Student: The target is the mannitol-specific phosphotransferase enzyme IIA component from Bacillota.

Target sequence: MKNILPIENIFLNLPVMQKEEAIYTAAEVLRKGGYVTEAYYEAMLLKEKECETYIGNGVAIPHGISHSEQEILHSGIAVLQFRTPIDYHGNAVHLVIGIAGKQQEHIAMLSQIACVLQDRENVQKIVECRSRHALAAMLHASVQEGSV

Starting nanobody, numbered sequentially: QVQLQESGGGLVAAGGSLRLSCAASGNISGIASVGWYRQAPGKERELVASIIFKSYIWYADSVKGRFTISRDNAKNTVYLAMASLKPEDTAVYYCAARDILLILSGGGTYDGYDYWGQGTQVTVSS

Modelled complex:
């Protein structure tokens, strides 16, 4: 089973960029890791237009529109950390977490990420984190059932 | 290394049109986004239009409907067609590009991901 969040999918202290650049970067991380096809970026843009993926506390969770499951080869997550926040449709965002979930994993992954990151203290720890391994450990607990 | 060269600026009467060009050379394989910025005297530089990846296009509200950004991949050139020009459009126009592949490889510095041209003056007279 392919690792949902390898350390190679985590990028710390990225430069400020436009929202759509951040979505592209997340999609490209997932593509290079073999999680999605090149077309997944446009599926993520369509979802962003359909409804905002900002979930509060400086966190956005871009993911593909509902008819894009064929573009997902394996369930995976990309984490982009911005210590200087980016403008995400009028919201200051420090964490852009790109999500590709196959079939019924999609909703579970979105729900688990949102649940953990609604806690401001958890977000602060991740935004200040300087270790990809530590960040992965904090999020692995959030996406695995019965962990932590 | 990427070099960007703007051209097409000049003096034009209000209501007129210009087309700016941004020609890119060097190792451009990692360039995923190109934007046009402008800076009027005494003002901060502002993004007015950008094109990301294949064809995602964004415009600032102040130019929407009057400016059109486009790309000619065969010439490695991005254009800014400016119509219905107003005196407040007077500025030095810069193109800038971002190398997303360098960011993903971990090989650049924070500020090393943006490349800038030297700028071209646009002056709109009343």
């Amino acid at each position: 089973m392919k690792n949902i969040l390898p350390i190679e999918n985590i990028f710390l202290n990225l430069p400020v960029m436009q929202k759509e650049e951040a979505i592209y970067t997340a999609a490209e991380v997932l593509r290079k890791g073999g999680y999605v096809t090149e077309a997944y970026y446009e599926a993520m843009l369509l979802k962003e237009k359909e409804c905002e993926t900002y979930i509060g506390n400086g966190v956005a969770i871009p993911h593909g529109i509902s008819h894009s499951e064929q573009e997902i080869l394996h369930s995976g997550i990309a984490v982009l950390q911005f210590r200087t926040p980016i403008d995400y449709h009028g919201n200051a965002v420090h964490l852009v977490i790109g999500i590709a979930g196959k079939q019924q994993e999609h909703i579970a992954m979105l729900s688990q990420i949102a649940c953990v990151l609604q806690d401001r203290e958890n977000v602060q720890k991740i935004v200040e984190c300087r270790s990809r391994h530590a960040l992965a450990a904090m999020l692995h607990a959030s996406v695995q059932e019965g962990s932590v | 290394q990427v070099q960007l060269q703007e051209s097409g600026g000049g003096l034009v009467a209000a209501g007129g049109s210009l087309r700016l060009s941004c020609a890119a050379s060097g190792n451009i394989s990692g360039i995923a986004s190109v934007g046009w910025y402008r800076q009027a005297p005494g003002k901060e530089r502002e993004l007015v239009a950008s094109i990301i990846f294949k064809s995602y296009i964004w415009y600032a509200d102040s130019v929407k409907g009057r400016f059109t950004i486009s790309r000619d991949n065969a010439k490695n050139t991005v254009y800014l067609a400016m119509a219905s020009l107003k005196p407040e459009d007077t500025a030095v126009y810069y193109c800038a590009a971002r190398d997303i592949l360098l960011i993903l490889s971990g090989g650049g510095t924070y500020d090393g991901y943006d490349y800038w041209g030297q700028g071209t003056q646009v002056t709109v007279s009343s």

All structures and binding effects here are computed, not measured.

What happens with the nanobody's serine 50 to asparagine, tyrosine 56 to arginine and leucine 104 to tryptophan?

Tutor: This mutant scores below the starting design, our baseline. Originally, CDR2's Ser50 and Tyr56 hydrogen-bond to target Gln18 and Glu20, while CDR3's Leu104 rests against target Phe11, Glu28 and Val29. Tryptophan may be too bulky there, but no reliable pose emerges to show it.

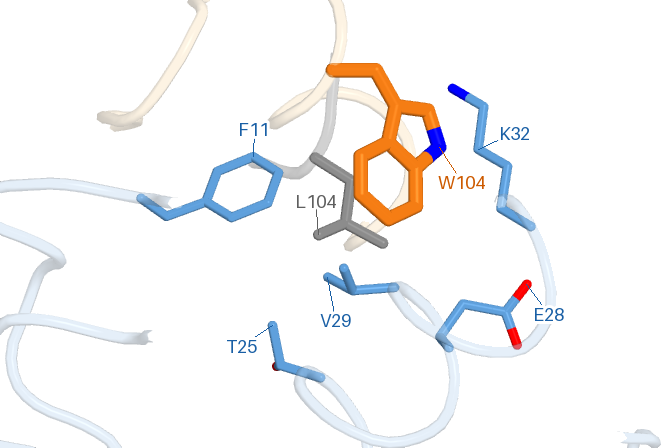
Leucine 104 to tryptophan near target Phe11 and Val29, with the old side chain gray, the new orange and target residues blue. Only one of the repeated predictions is pictured each time, with dashes for its possible hydrogen bonds; a bond that most other predictions lack is treated as absent in the text.

Student: What about isoleucine 52 to threonine, leucine 101 to valine and tyrosine 110 to aspartate?

Tutor: The modelled interface deteriorates sharply, leaving the pose uncertain. In the baseline, Ile52 contacts target Glu20 and Glu21, Leu101 grazes Glu28, and Tyr110 covers Leu14 and Pro15. Polar replacements at 52 and 110 could sacrifice nonpolar contact.

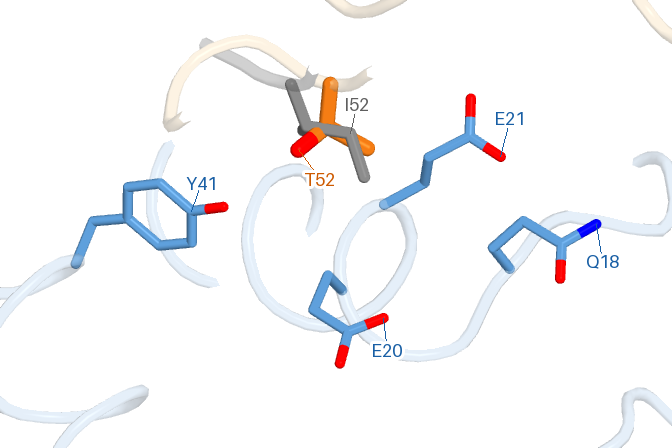
Isoleucine 52 to threonine near target Glu20 and Glu21.

Student: And tyrosine 56 to phenylalanine, arginine 98 to isoleucine and leucine 104 to tryptophan?

Tutor: That is a much poorer predicted binder, with no dependable pose. CDR3's Arg98 forms a salt bridge with target Glu21 and hydrogen-bonds to the Val16 backbone; isoleucine can do neither. Phenylalanine also lacks Tyr56's hydroxyl, so the cause isn't isolated.

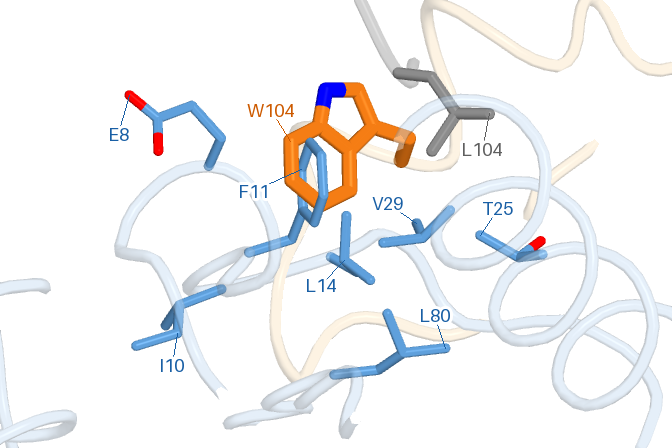
Leucine 104 to tryptophan, overlaid on the baseline pose near target Phe11, Leu14 and Val29.

Student: How does phenylalanine 53 to lysine fare?

Tutor: It is predicted to strengthen binding greatly and becomes the baseline. Phe53 in CDR2 touched target Tyr24, Glu38 and Tyr41; lysine keeps only Tyr24. However, binder Ile52 gains both tyrosines and Ser55 gains Tyr41, although Tyr56 loses its hydrogen bond and framework Leu47 leaves Gln18. Removing the ring may let the loop settle closer.

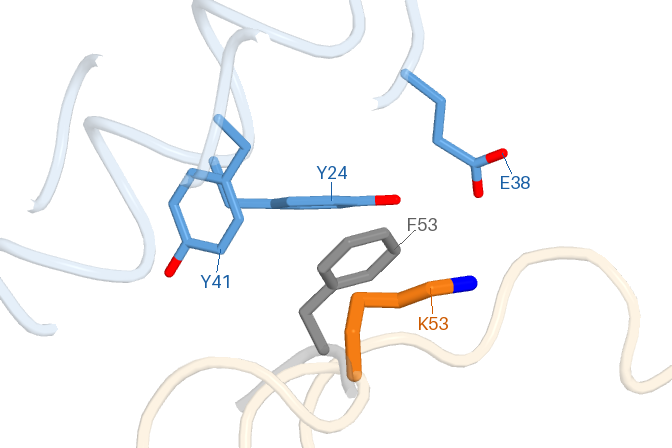
Phenylalanine 53 to lysine beside target Tyr24, Glu38 and Tyr41.

Student: What does isoleucine 52 to threonine do alone?

Tutor: It scores far below the baseline and cannot be placed reliably. Ile52 now sits among target Glu20, Glu21, Tyr24 and Tyr41. Their rings and carbon stems probably favor a nonpolar partner over threonine's hydroxyl.

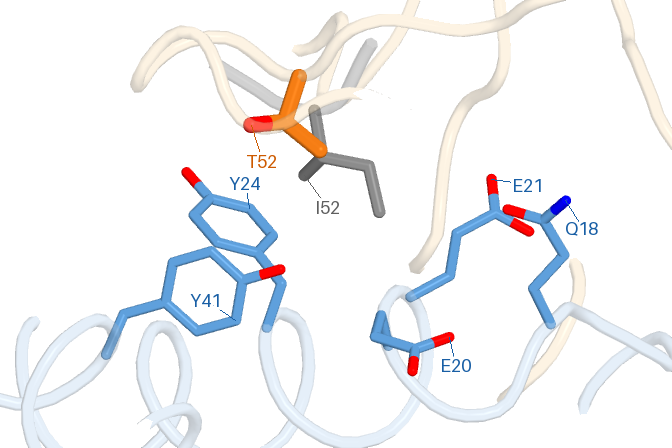
Isoleucine 52 to threonine, overlaid on the baseline pose near target Glu21, Tyr24 and Tyr41.

Student: Suppose we combine arginine 98 to tyrosine, leucine 101 to isoleucine and leucine 104 to tyrosine?

Tutor: Predicted binding weakens greatly, and the pose is unresolved. Tyrosine cannot reproduce Arg98's salt bridge. Leu101's contact with target Lys32 and Leu104's fit against Phe11, Thr25 and Val29 may also suffer.

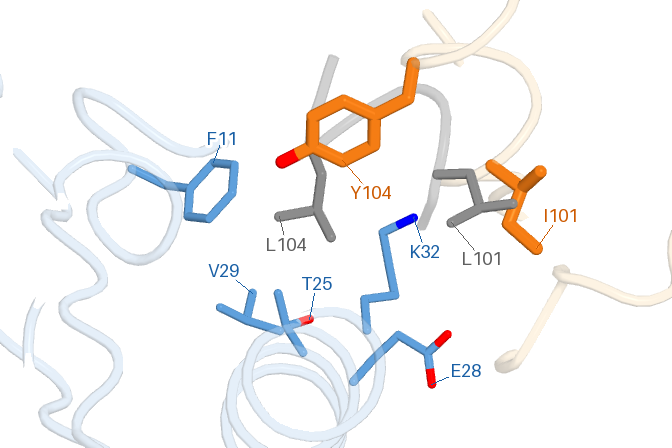
Leucine 104 to tyrosine and leucine 101 to isoleucine, overlaid on the baseline pose near target Phe11, Val29 and Lys32.

Student: And tyrosine 56 to leucine?

Tutor: The modelled interface deteriorates badly. Leucine keeps target Glu20 and adds Leu45, and binder Lys53 gains a salt bridge to Glu38. But Ile52 loses target Tyr41, and Ser55 loses its packing with Tyr41 and Glu42, suggesting that the loop shifts unfavorably.

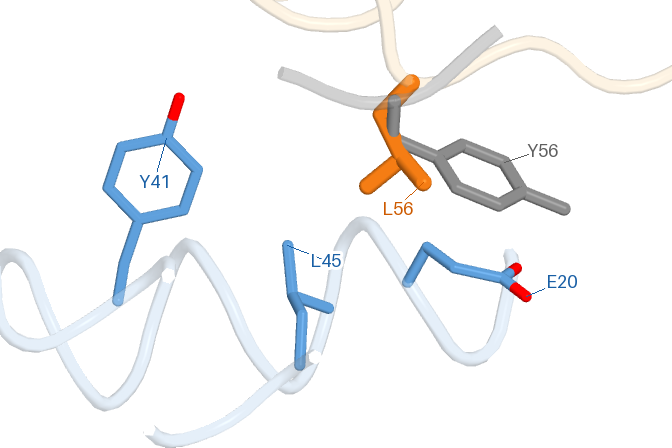
Tyrosine 56 to leucine near target Glu20, Tyr41 and Leu45.

Student: What about serine 50 to alanine, isoleucine 100 to threonine and tyrosine 113 to phenylalanine?

Tutor: This is a far poorer predicted binder, without a trustworthy pose. Baseline Ser50 and Tyr113 only brush target Gln18 and Glu21, whereas CDR3's Ile100 lies against Tyr24. Making that contact more polar is a plausible but unproven cause.

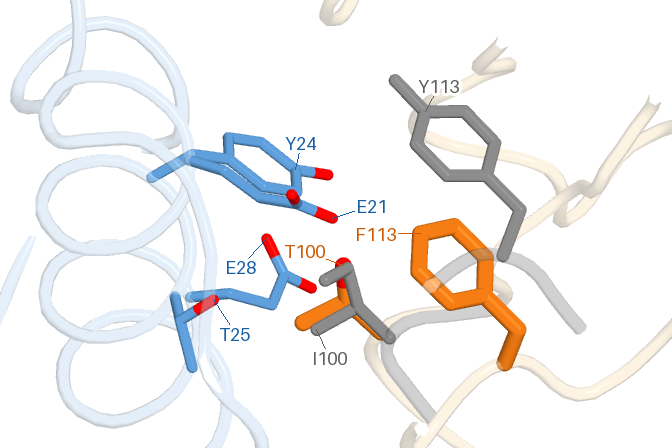
Isoleucine 100 to threonine and tyrosine 113 to phenylalanine near target Glu21 and Tyr24.

Student: How about tyrosine 56 to methionine, arginine 98 to tyrosine and leucine 101 to arginine?

Tutor: The mutant scores far lower, and its placement is uncertain. Arg98's salt bridge is again sacrificed, Tyr56's contact with target Glu20 may change, and arginine at 101 could repel target Lys32.

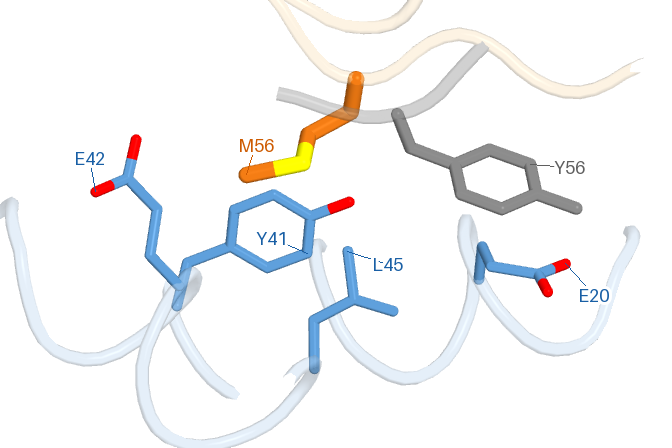
Tyrosine 56 to methionine near target Glu20, Tyr41 and Leu45.

Student: And lysine 53 to phenylalanine, tyrosine 56 to arginine and tyrosine 110 to alanine?

Tutor: These are predicted to weaken binding severely, with no convincing pose. They undo the helpful substitution at 53 and remove the rings lying against target Glu20 and Pro15, any of which could matter.

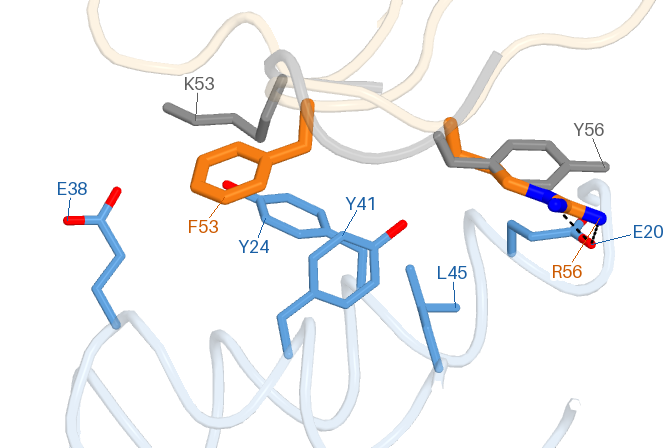
Tyrosine 56 to arginine and lysine 53 to phenylalanine near target Glu20, Tyr24 and Glu38.

Student: What does alanine 32 to phenylalanine do?

Tutor: The modelled interface improves, giving a new baseline. Ala32 in CDR1 touched only target Tyr24; the ring also reaches Glu21, perhaps filling spare space. Binder Tyr56 regains its hydrogen bond, Arg98 adds Met17 and Ile100 adds Glu28, while Leu101 leaves Lys32 and Leu104 leaves Thr25.

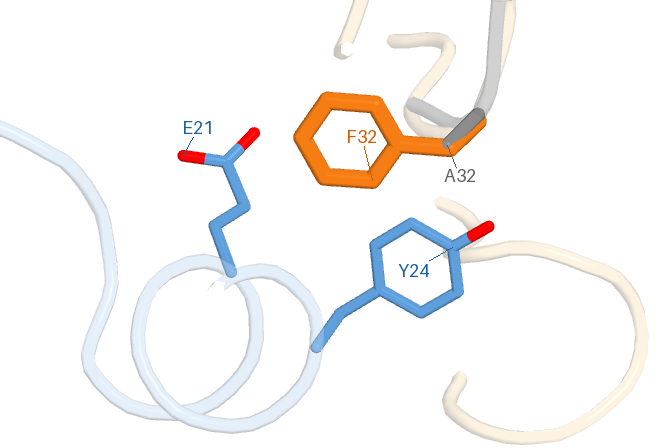
Alanine 32 to phenylalanine beside target Glu21 and Tyr24.

Student: And lysine 54 to glycine?

Tutor: It is a poorer predicted binder, although Lys54 has no stable target contact. Glycine skims target Tyr41 and Glu42, and Lys53's backbone gains a hydrogen bond to Tyr41. Yet binder Ile52 and Ser55 lose Tyr41, and Ser55's hydrogen bond to Glu42 disappears. Glycine's flexibility may reshape CDR2.

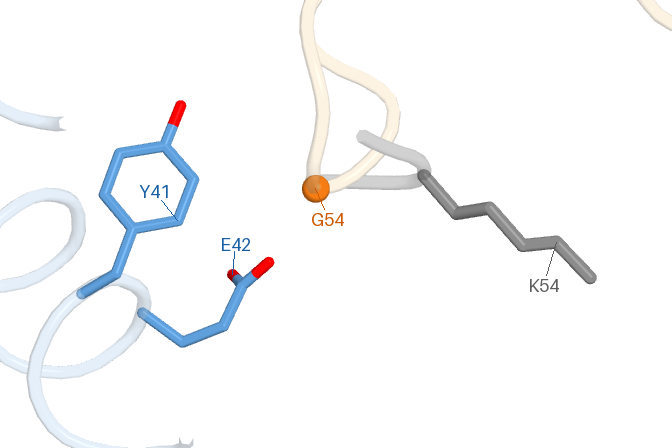
Lysine 54 to glycine near target Tyr41 and Glu42.

Student: What about isoleucine 52 to valine, tyrosine 56 to proline and leucine 101 to aspartate?

Tutor: This mutant scores above the baseline and replaces it. Valine, still nonpolar, keeps all four of Ile52's partners. Asp101 forms a salt bridge with target Lys32, where leucine had no lasting contact. Proline gives up Glu20 and Ser55 loses packing, but binder Ile57 gains Gln18 and Glu20, and Lys53 gains Tyr41. Charge pairing and loop shape may both help; their shares can't be separated.

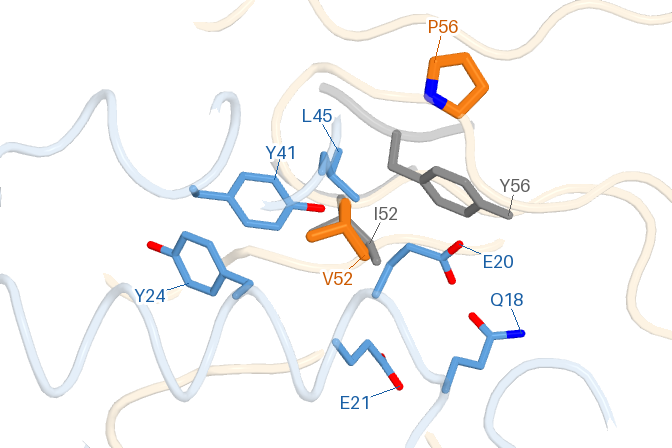
Isoleucine 52 to valine and tyrosine 56 to proline near target Glu20, Tyr24 and Tyr41.

Student: How does serine 55 to threonine compare?

Tutor: Predicted binding is essentially unchanged, so the baseline stays. A hydrogen bond to target Glu42 gives way to contact with Leu45, apparently an even trade.

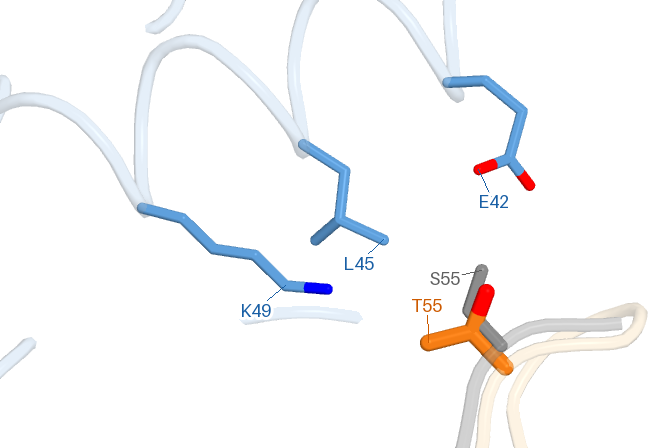
Serine 55 to threonine near target Glu42 and Leu45.

Student: And serine 50 to proline?

Tutor: It scores about level and isn't kept. Ser50's hydrogen bond to target Gln18 vanishes, but binder Trp58 forms one instead, which may compensate.

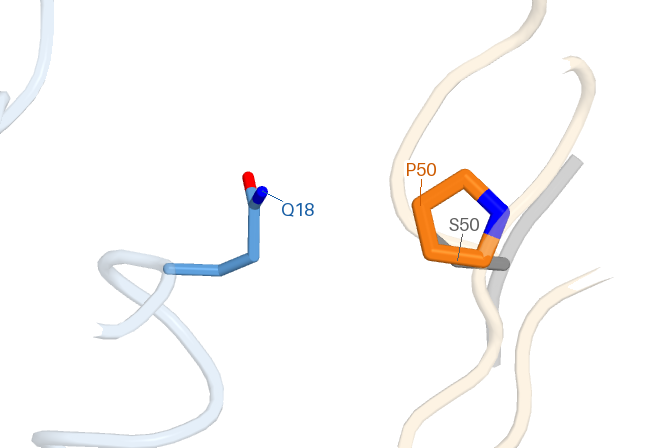
Serine 50 to proline near target Gln18.

Student: Which design is best overall?

Tutor: The one carrying Phe32, Val52, Lys53, Pro56 and Asp101. It is a far better predicted binder than the start, with a confidently modelled interface.

Final sequence: QVQLQESGGGLVAAGGSLRLSCAASGNISGIFSVGWYRQAPGKERELVASIVKKSPIWYADSVKGRFTISRDNAKNTVYLAMASLKPEDTAVYYCAARDIDLILSGGGTYDGYDYWGQGTQVTVSS

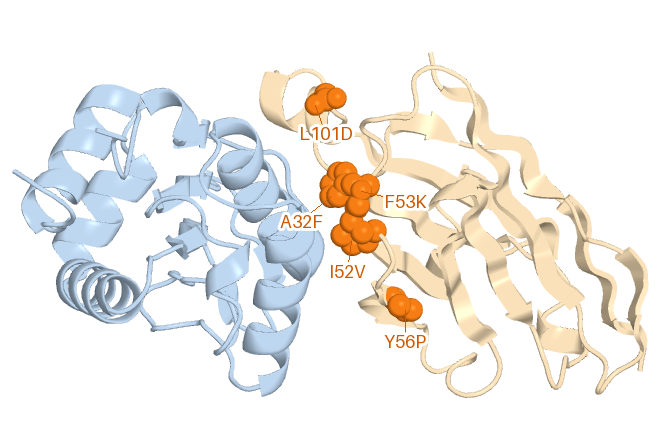
The final complex, with the target pale blue, the binder pale orange and substituted side chains as orange spheres.

Student: So what does this target want?

Tutor: The predictions favor nonpolar side chains around target Tyr24: an aromatic at binder position 32, valine or isoleucine at 52, and isoleucine at 100. Lysine is preferred over phenylalanine at 53, and CDR2 should stay close to target Tyr41.

The best model pairs binder Arg98 with Glu21 and Asp101 with Lys32, with Ser33 also hydrogen-bonding to Glu21. Leu104 covers target Phe11 and Val29, while Ile103 and Tyr110 cover Pro15. These roles are less certain, since none was tested alone.

Positions 50 and 55 tolerate some change. The predictions argue against threonine at 52, glycine at 54 and leucine at 56, and more tentatively against replacing Arg98 or putting a large aromatic at 104.